# Editing a nanobody against a DUF1059 domain-containing protein

The target is a DUF1059 domain-containing protein from a Candidatus Bathyarchaeota archaeon.

Target sequence: MSSITRKKKKVDNANLPVVECFCGAKILLVPNVKEMSRAIDAHAEVHAKKFKTKKEKDDEAEKVRDDLIMKILEKASEA

Starting nanobody binder, numbered sequentially along its chain: QVQLVESGGGLVQAGDSLRLSCAASGRSSIFPLMGWFRQAPGKERERVASIDVLAGSTDYADSVKGRFTISRDNAKRTLYLQMNTLKPEDTAVYYCAAETFSGREYWGQGTQVTVSS

This is the structural model for those sequences.
Amino acid sequence: MSSITRKKKKVDNANLPVVECFCGAKILLVPNVKEMSRAIDAHAEVHAKKFKTKKEKDDEAEKVRDDLIMKILEKASEA
Amino acid sequence: QVQLVESGGGLVQAGDSLRLSCAASGRSSIFPLMGWFRQAPGKERERVASIDVLAGSTDYADSVKGRFTISRDNAKRTLYLQMNTLKPEDTAVYYCAAETFSGREYWGQGTQVTVSS
Repeated sequence: MSSITRKKKKVDNANLPVVECFCGAKILLVPNVKEMSRAIDAHAEVHAKKFKTKKEKDDEAEKVRDDLIMKILEKASEA
Repeated sequence: QVQLVESGGGLVQAGDSLRLSCAASGRSSIFPLMGWFRQAPGKERERVASIDVLAGSTDYADSVKGRFTISRDNAKRTLYLQMNTLKPEDTAVYYCAAETFSGREYWGQGTQVTVSS
């Protein structure tokens, strides 16, 4: 549990928005930081697997994570 | 590298209002979790207010409910704490905090708020 929040929120999954990776994949925006983090990491790994070296894999994963994080937080912030 | 910088603290009288600001700068300086904490001398730091961006929710310590309001301006990358009806017991150093998706925490250096009776 993070030092910033300690409460759980009930979620209506039927109305969750999506964000789109630059590769075209659609990723469900879930209102739980831990679950959202796992989805971001899983998708970044799909991209990274296409490269051979550790450095290339790490660079690609970081690029994908940064892109998704910006899109997710912008989408979640829409009033 | 992310920096959080608080401003807006000062010396005020009981009953006054004050607005704190926290400016975030650096790469990826937008966060899913953000909050205000305070620490009075000799006491443990306590959470005052928080925002969960993904859940679209806010939470407040019981001692400040109805008096304090947390808000943010995404365009300015700034978190606010509006403090109304201040009391001497609100005297503390106020810290801005943010948490990334990986659980990394960033903290500001703090701004002093002193409320005289």

All structures and binding effects here are predicted by computation, not measured in a laboratory.

Variant 1. What do V53W and E99R do to the starting design? Prediction: Computed binding goes down sharply. Originally, binder Val53 in CDR2 rests against target Leu73, and binder Glu99 in CDR3 hydrogen-bonds to target Ser2. The variant cannot be placed reliably on the target, so its contacts are unknown. Either the added bulk or the charge reversal could be responsible. The starting design remains the current lead.

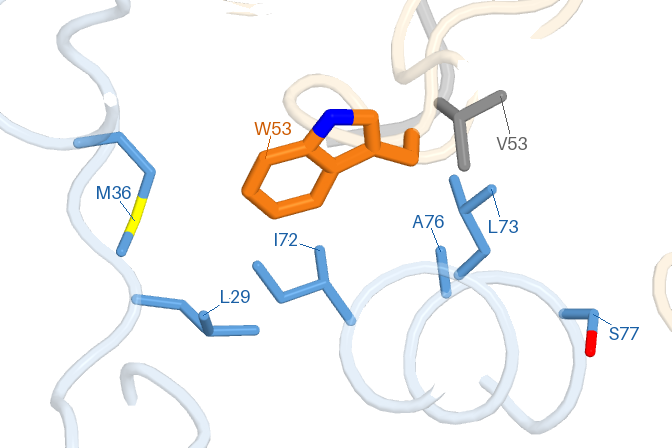
V53W near target Leu73, Ala76 and Ser77, with the old side chain gray, the new one orange and target residues blue. Here and below, any dashes link polar atoms that lie close in one sampled model; a bond that most other predictions lack is treated as absent in the text.

Variant 2. How does the binder fare with I30R and S57D? Prediction: Computed binding goes up. In CDR1, binder Ile30 lies against target Met70 and Leu73, whereas Arg30 keeps only Met70. Nearby, binder Arg27 gains packing against target Glu62, and binder Ser28 a hydrogen bond to target Asp66. Binder Asp57, like the serine before it, only grazes target Lys9, and now Lys7 too. Both new charges plausibly complement their surroundings. This becomes the current lead.

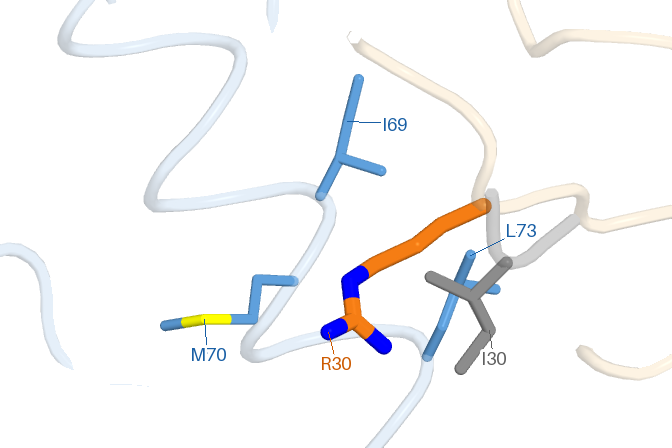
I30R beside target Ile69, Met70 and Leu73.

Variant 3. What follows from S28R and L54Q? Prediction: Computed binding goes far down, and neither edit is kept. The binder shifts on the target, and its Arg28 forms a salt bridge with target Asp66 in place of serine's hydrogen bond. Binder Leu54 nestles against target Pro31, Val33 and Met36, but Gln54 merely brushes target Leu73. Losing that hydrophobic packing seems to outweigh the new CDR1 salt bridges.

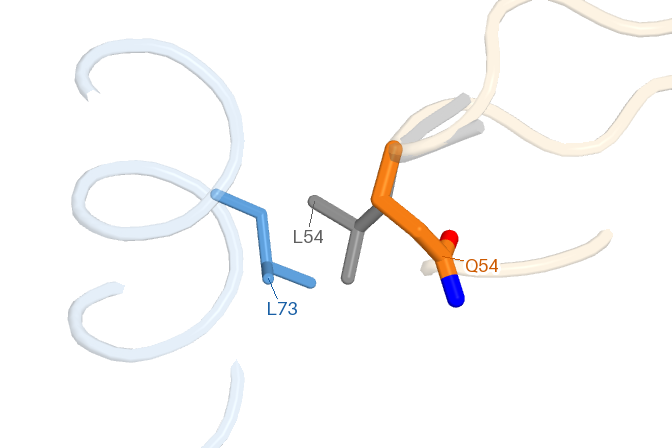
L54Q near target Leu73, with the old binder laid onto the new pose.

Variant 4. Do S28N and D59W make a difference? Prediction: Computed binding stays about level. Binder Asn28 preserves serine's hydrogen bond to target Asp66. Binder position 59 remains peripheral, exchanging a faint contact with target Lys7 for one with Arg6, so the tryptophan probably has little to lean on. The current lead stands.

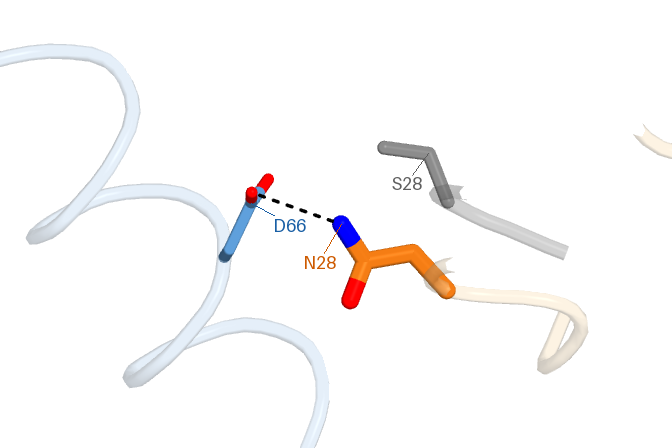
S28N next to target Asp66.

Variant 5. What happens with R27Y and V53Q? Prediction: The pair sends computed binding down and is dropped. Binder Arg27 forms salt bridges with target Glu62 and Asp66, which Tyr27 replaces with hydrogen bonds. Binder Gln53 keeps valine's contact with target Leu73 and adds a hydrogen bond to its backbone, but binder Arg72 loses its bond to target Ser77. The new bonds may not repay those lost.

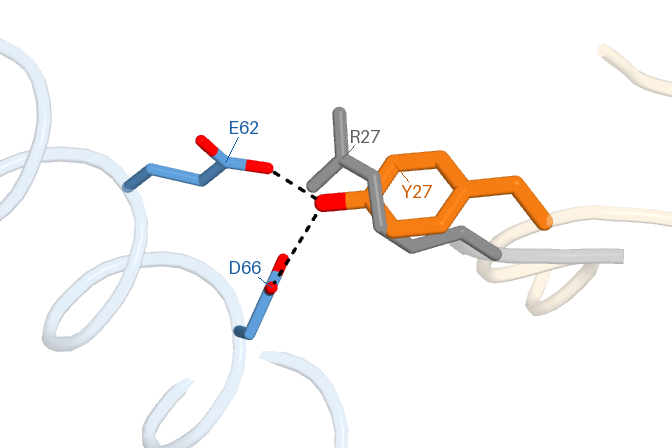
R27Y with target Glu62 and Asp66.

Variant 6. What is the effect of two methionines, L54M and F101M? Prediction: Computed binding goes down. Binder Met54 retains leucine's partners and also reaches target Ile72 and Ala76. Binder Met101, like Phe101, meets target Met36, Ser37, Ile40, Ile69 and Leu73. These contacts do not explain the decline, though flexible methionines may fit less snugly than a branched chain and a rigid ring. The current lead is unchanged.

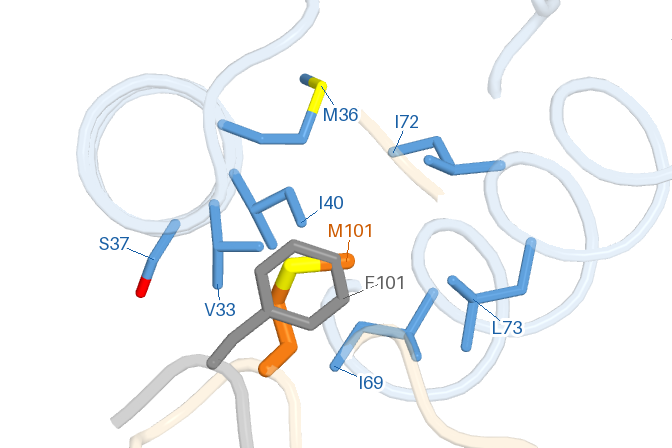
F101M among target Met36, Ser37, Ile40, Ile69 and Leu73.

Variant 7. Where do A98F and S102H, both in CDR3, take the design? Prediction: Computed binding goes up. Binder Ser102 has no lasting partner, while His102 hydrogen-bonds to target Ser37 and Asp41. Binder position 98 only skims target Ile4 with either side chain. Histidine's longer polar reach is the likelier explanation, although the edits are not tested separately. Both join I30R and S57D in the current lead.

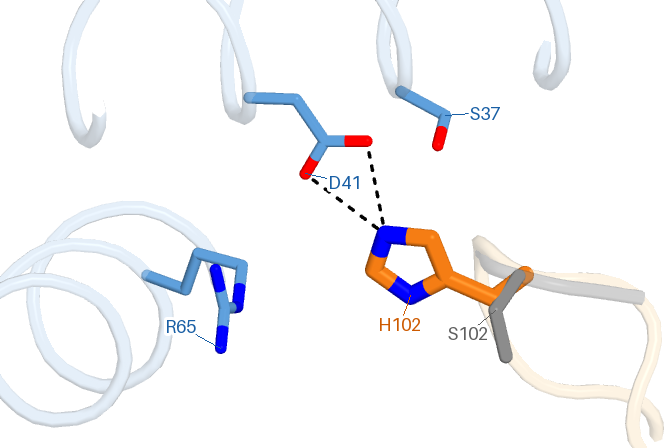
S102H near target Ser37, Asp41 and Arg65.

Variant 8. How about E99N with F101G? Prediction: Computed binding goes down steeply, and no dependable bound structure emerges. In the current lead, binder Phe101 sits between target helices, against Met36, Ile40, Ile69 and Leu73. Glycine removes that ring, probably leaving a hydrophobic gap. Replacing binder Glu99 may also disturb its hydrogen bond to target Ser2. Both edits are discarded.

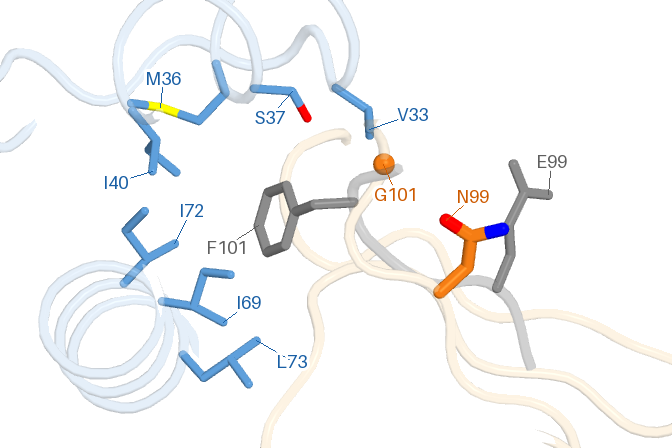
F101G and E99N, with target residues including Met36, Ile40, Ile69 and Leu73.

Variant 9. What comes of the tyrosine edits F31Y and L54Y? Prediction: Computed binding goes down by a wide margin, so the current lead stays. Binder Phe31 hardly reaches target Leu73, whereas binder Leu54 is seated against target Pro31, Val33 and Met36. A large ring with a hydroxyl may not fit that nonpolar patch, but the variant's placement is too uncertain to tell.

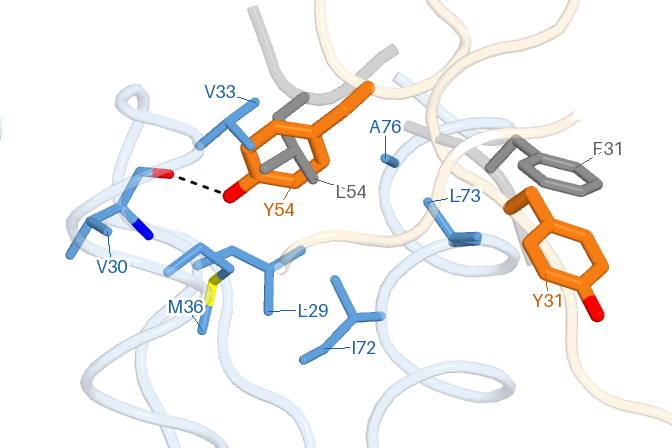
L54Y and F31Y, with target residues including Val33, Met36 and Leu73.

Variant 10. What if R30I and D57S restore two starting residues? Prediction: With this reversal, computed binding goes down. In the current lead, binder Arg30 now forms a salt bridge with target Asp66 and touches Ile69, while binder Asp57 pairs with target Lys9. Ile30 instead rests on target Leu73, and Ser57 has no stable contact. Although binder Arg27 takes over the Asp66 bridge, the result agrees with variant 2, and the charged pair is retained.

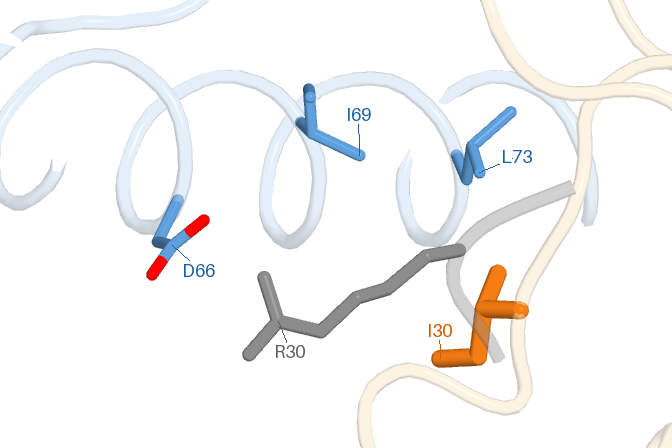
R30I beside target Asp66, Ile69 and Leu73.

Variant 11. How do lysines compare with arginines in R27K and R30K? Prediction: Computed binding is essentially unchanged. Binder Arg27 by now only grazes target Glu62 and Asp66, and Lys27 finds no consistent partner. Binder Lys30 lies against target Met70 and Leu73 without arginine's bridge to Asp66. That particular bridge therefore seems dispensable, at least when the positive charge remains. The current lead keeps its arginines.

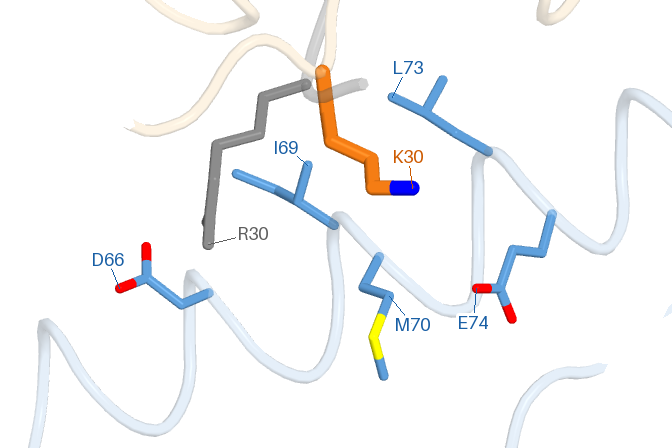
R30K near target Asp66, Met70, Leu73 and Glu74.

Variant 12. What do the isoleucine edits M34I and V53I bring? Prediction: Computed binding holds roughly steady. Binder Ile53 leans on target Leu73 just as valine does, suggesting room for a slightly larger branched, nonpolar side chain. Binder position 34 loses only a marginal contact with target Ile4. Neither edit is carried forward.

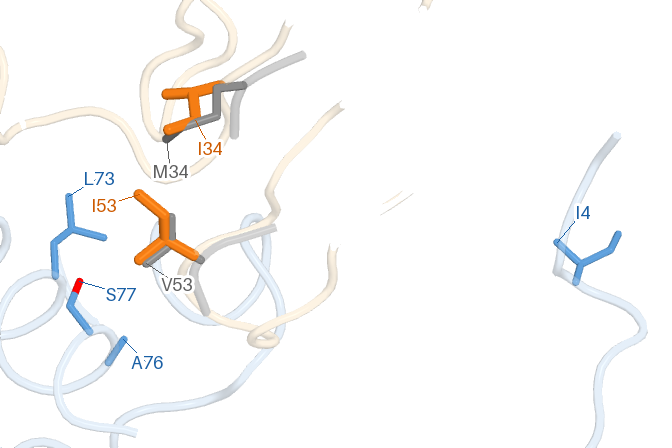
V53I and M34I with target Ile4, Leu73, Ala76 and Ser77.

Variant 13. What happens when R30K is paired with A55Y? Prediction: Computed binding goes down heavily, with no trustworthy placement of the binder. Lysine in place of binder Arg30 is tolerated in variant 11, so suspicion falls on A55Y. Binder Ala55 sits against target Lys9, where a tyrosine may lack room. The current lead stays in place.

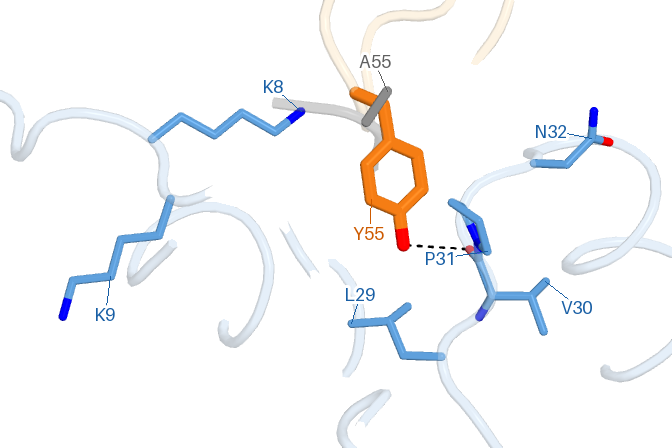
A55Y near target Lys9, Leu29, Pro31 and Asn32.

Variant 14. How does the design respond to R30V and H102S? Prediction: Computed binding goes a long way down. Binder Val30 contacts target Met70 and Leu73, giving up arginine's charge and its bridge to Asp66. Binder Ser102 scarcely reaches target Ser37, and histidine's hydrogen bonds to Ser37 and Asp41 disappear. Both losses may contribute, so their shares are unknown. Neither edit is adopted.

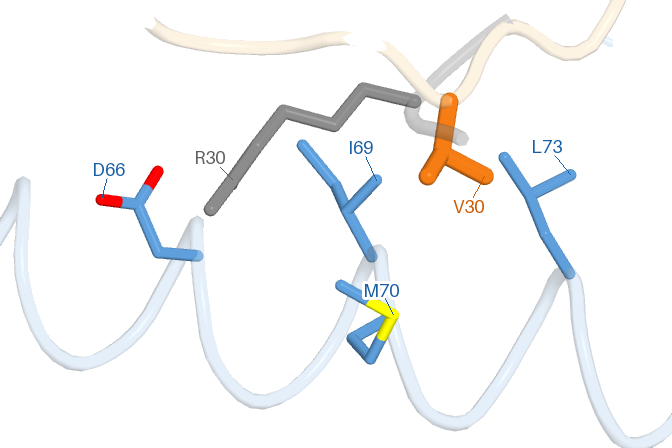
R30V with target Asp66, Ile69, Met70 and Leu73.

Variant 15. What is the result of L33I and L54F? Prediction: These edits take computed binding down sharply and are set aside. Binder Leu33 contacts target Ile4 and Val33, and binder Leu54 shares Val33 while also meeting Pro31 and Met36. The variant yields no convincing complex. Since both replacements are hydrophobic, shape probably matters at one or both positions.

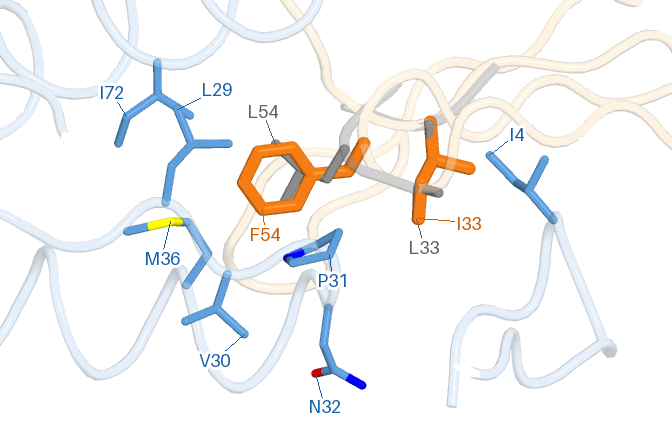
L54F and L33I, with target residues including Ile4, Pro31 and Met36.

Variant 16. What changes with M34Y and D52F? Prediction: Computed binding goes down, leaving the current lead as it is. Binder position 34 stays at the fringe of target Ile4. Binder Asp52 only brushes target Val33, while Phe52 presses against target Arg6, Pro31 and Val33, and binder Pro32 trades Val33 for target Leu73. The ring may disturb neighboring packing, but the contacts offer no clear explanation.

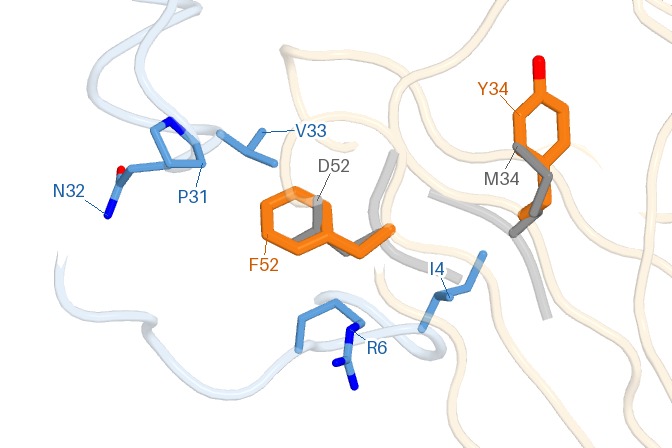
D52F and M34Y with target Ile4, Arg6, Pro31 and Val33.

The best design overall is variant 7, carrying I30R, S57D, A98F and S102H. Its computed binding is far above that of the start, and its interface is predicted with moderate confidence.

Final sequence: QVQLVESGGGLVQAGDSLRLSCAASGRSSRFPLMGWFRQAPGKERERVASIDVLAGDTDYADSVKGRFTISRDNAKRTLYLQMNTLKPEDTAVYYCAFETFHGREYWGQGTQVTVSS

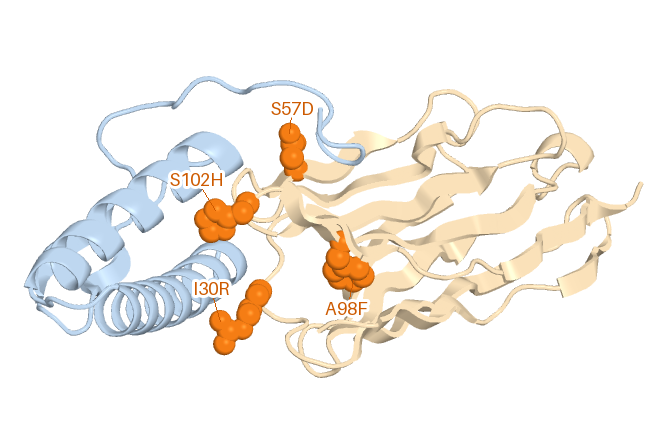
The whole final complex, with the target pale blue, the binder pale orange and the side chains that differ from the start as orange spheres.

What does this target want from a binder? Because the edits come in pairs, preferences at single positions are inferences. The predictions favor a closely fitted hydrophobic center: the ring of binder Phe101 against target Met36, Ile40, Ile69 and Leu73, binder Leu33 and Leu54 around target Val33, and valine or isoleucine at binder position 53 against target Leu73.

Around that center, they favor complementary polar groups: binder His102 reaching target Ser37 and Asp41, a positive side chain at binder position 30 near the helix bearing target Asp66, and binder Asp57 facing target Lys9. The modelled interface also retains hydrogen bonds from binder Glu99, Glu105 and Arg72 to target Ser2, Ser3 and Ser77, respectively.

The predictions argue against large aromatic side chains at binder positions 52 to 55, glutamine at 53 or 54, and replacing binder Leu54, Glu99 or Phe101. Extra contacts alone do not reliably raise computed binding, and the predictions favor adding polar partners at the edges while leaving the hydrophobic center intact.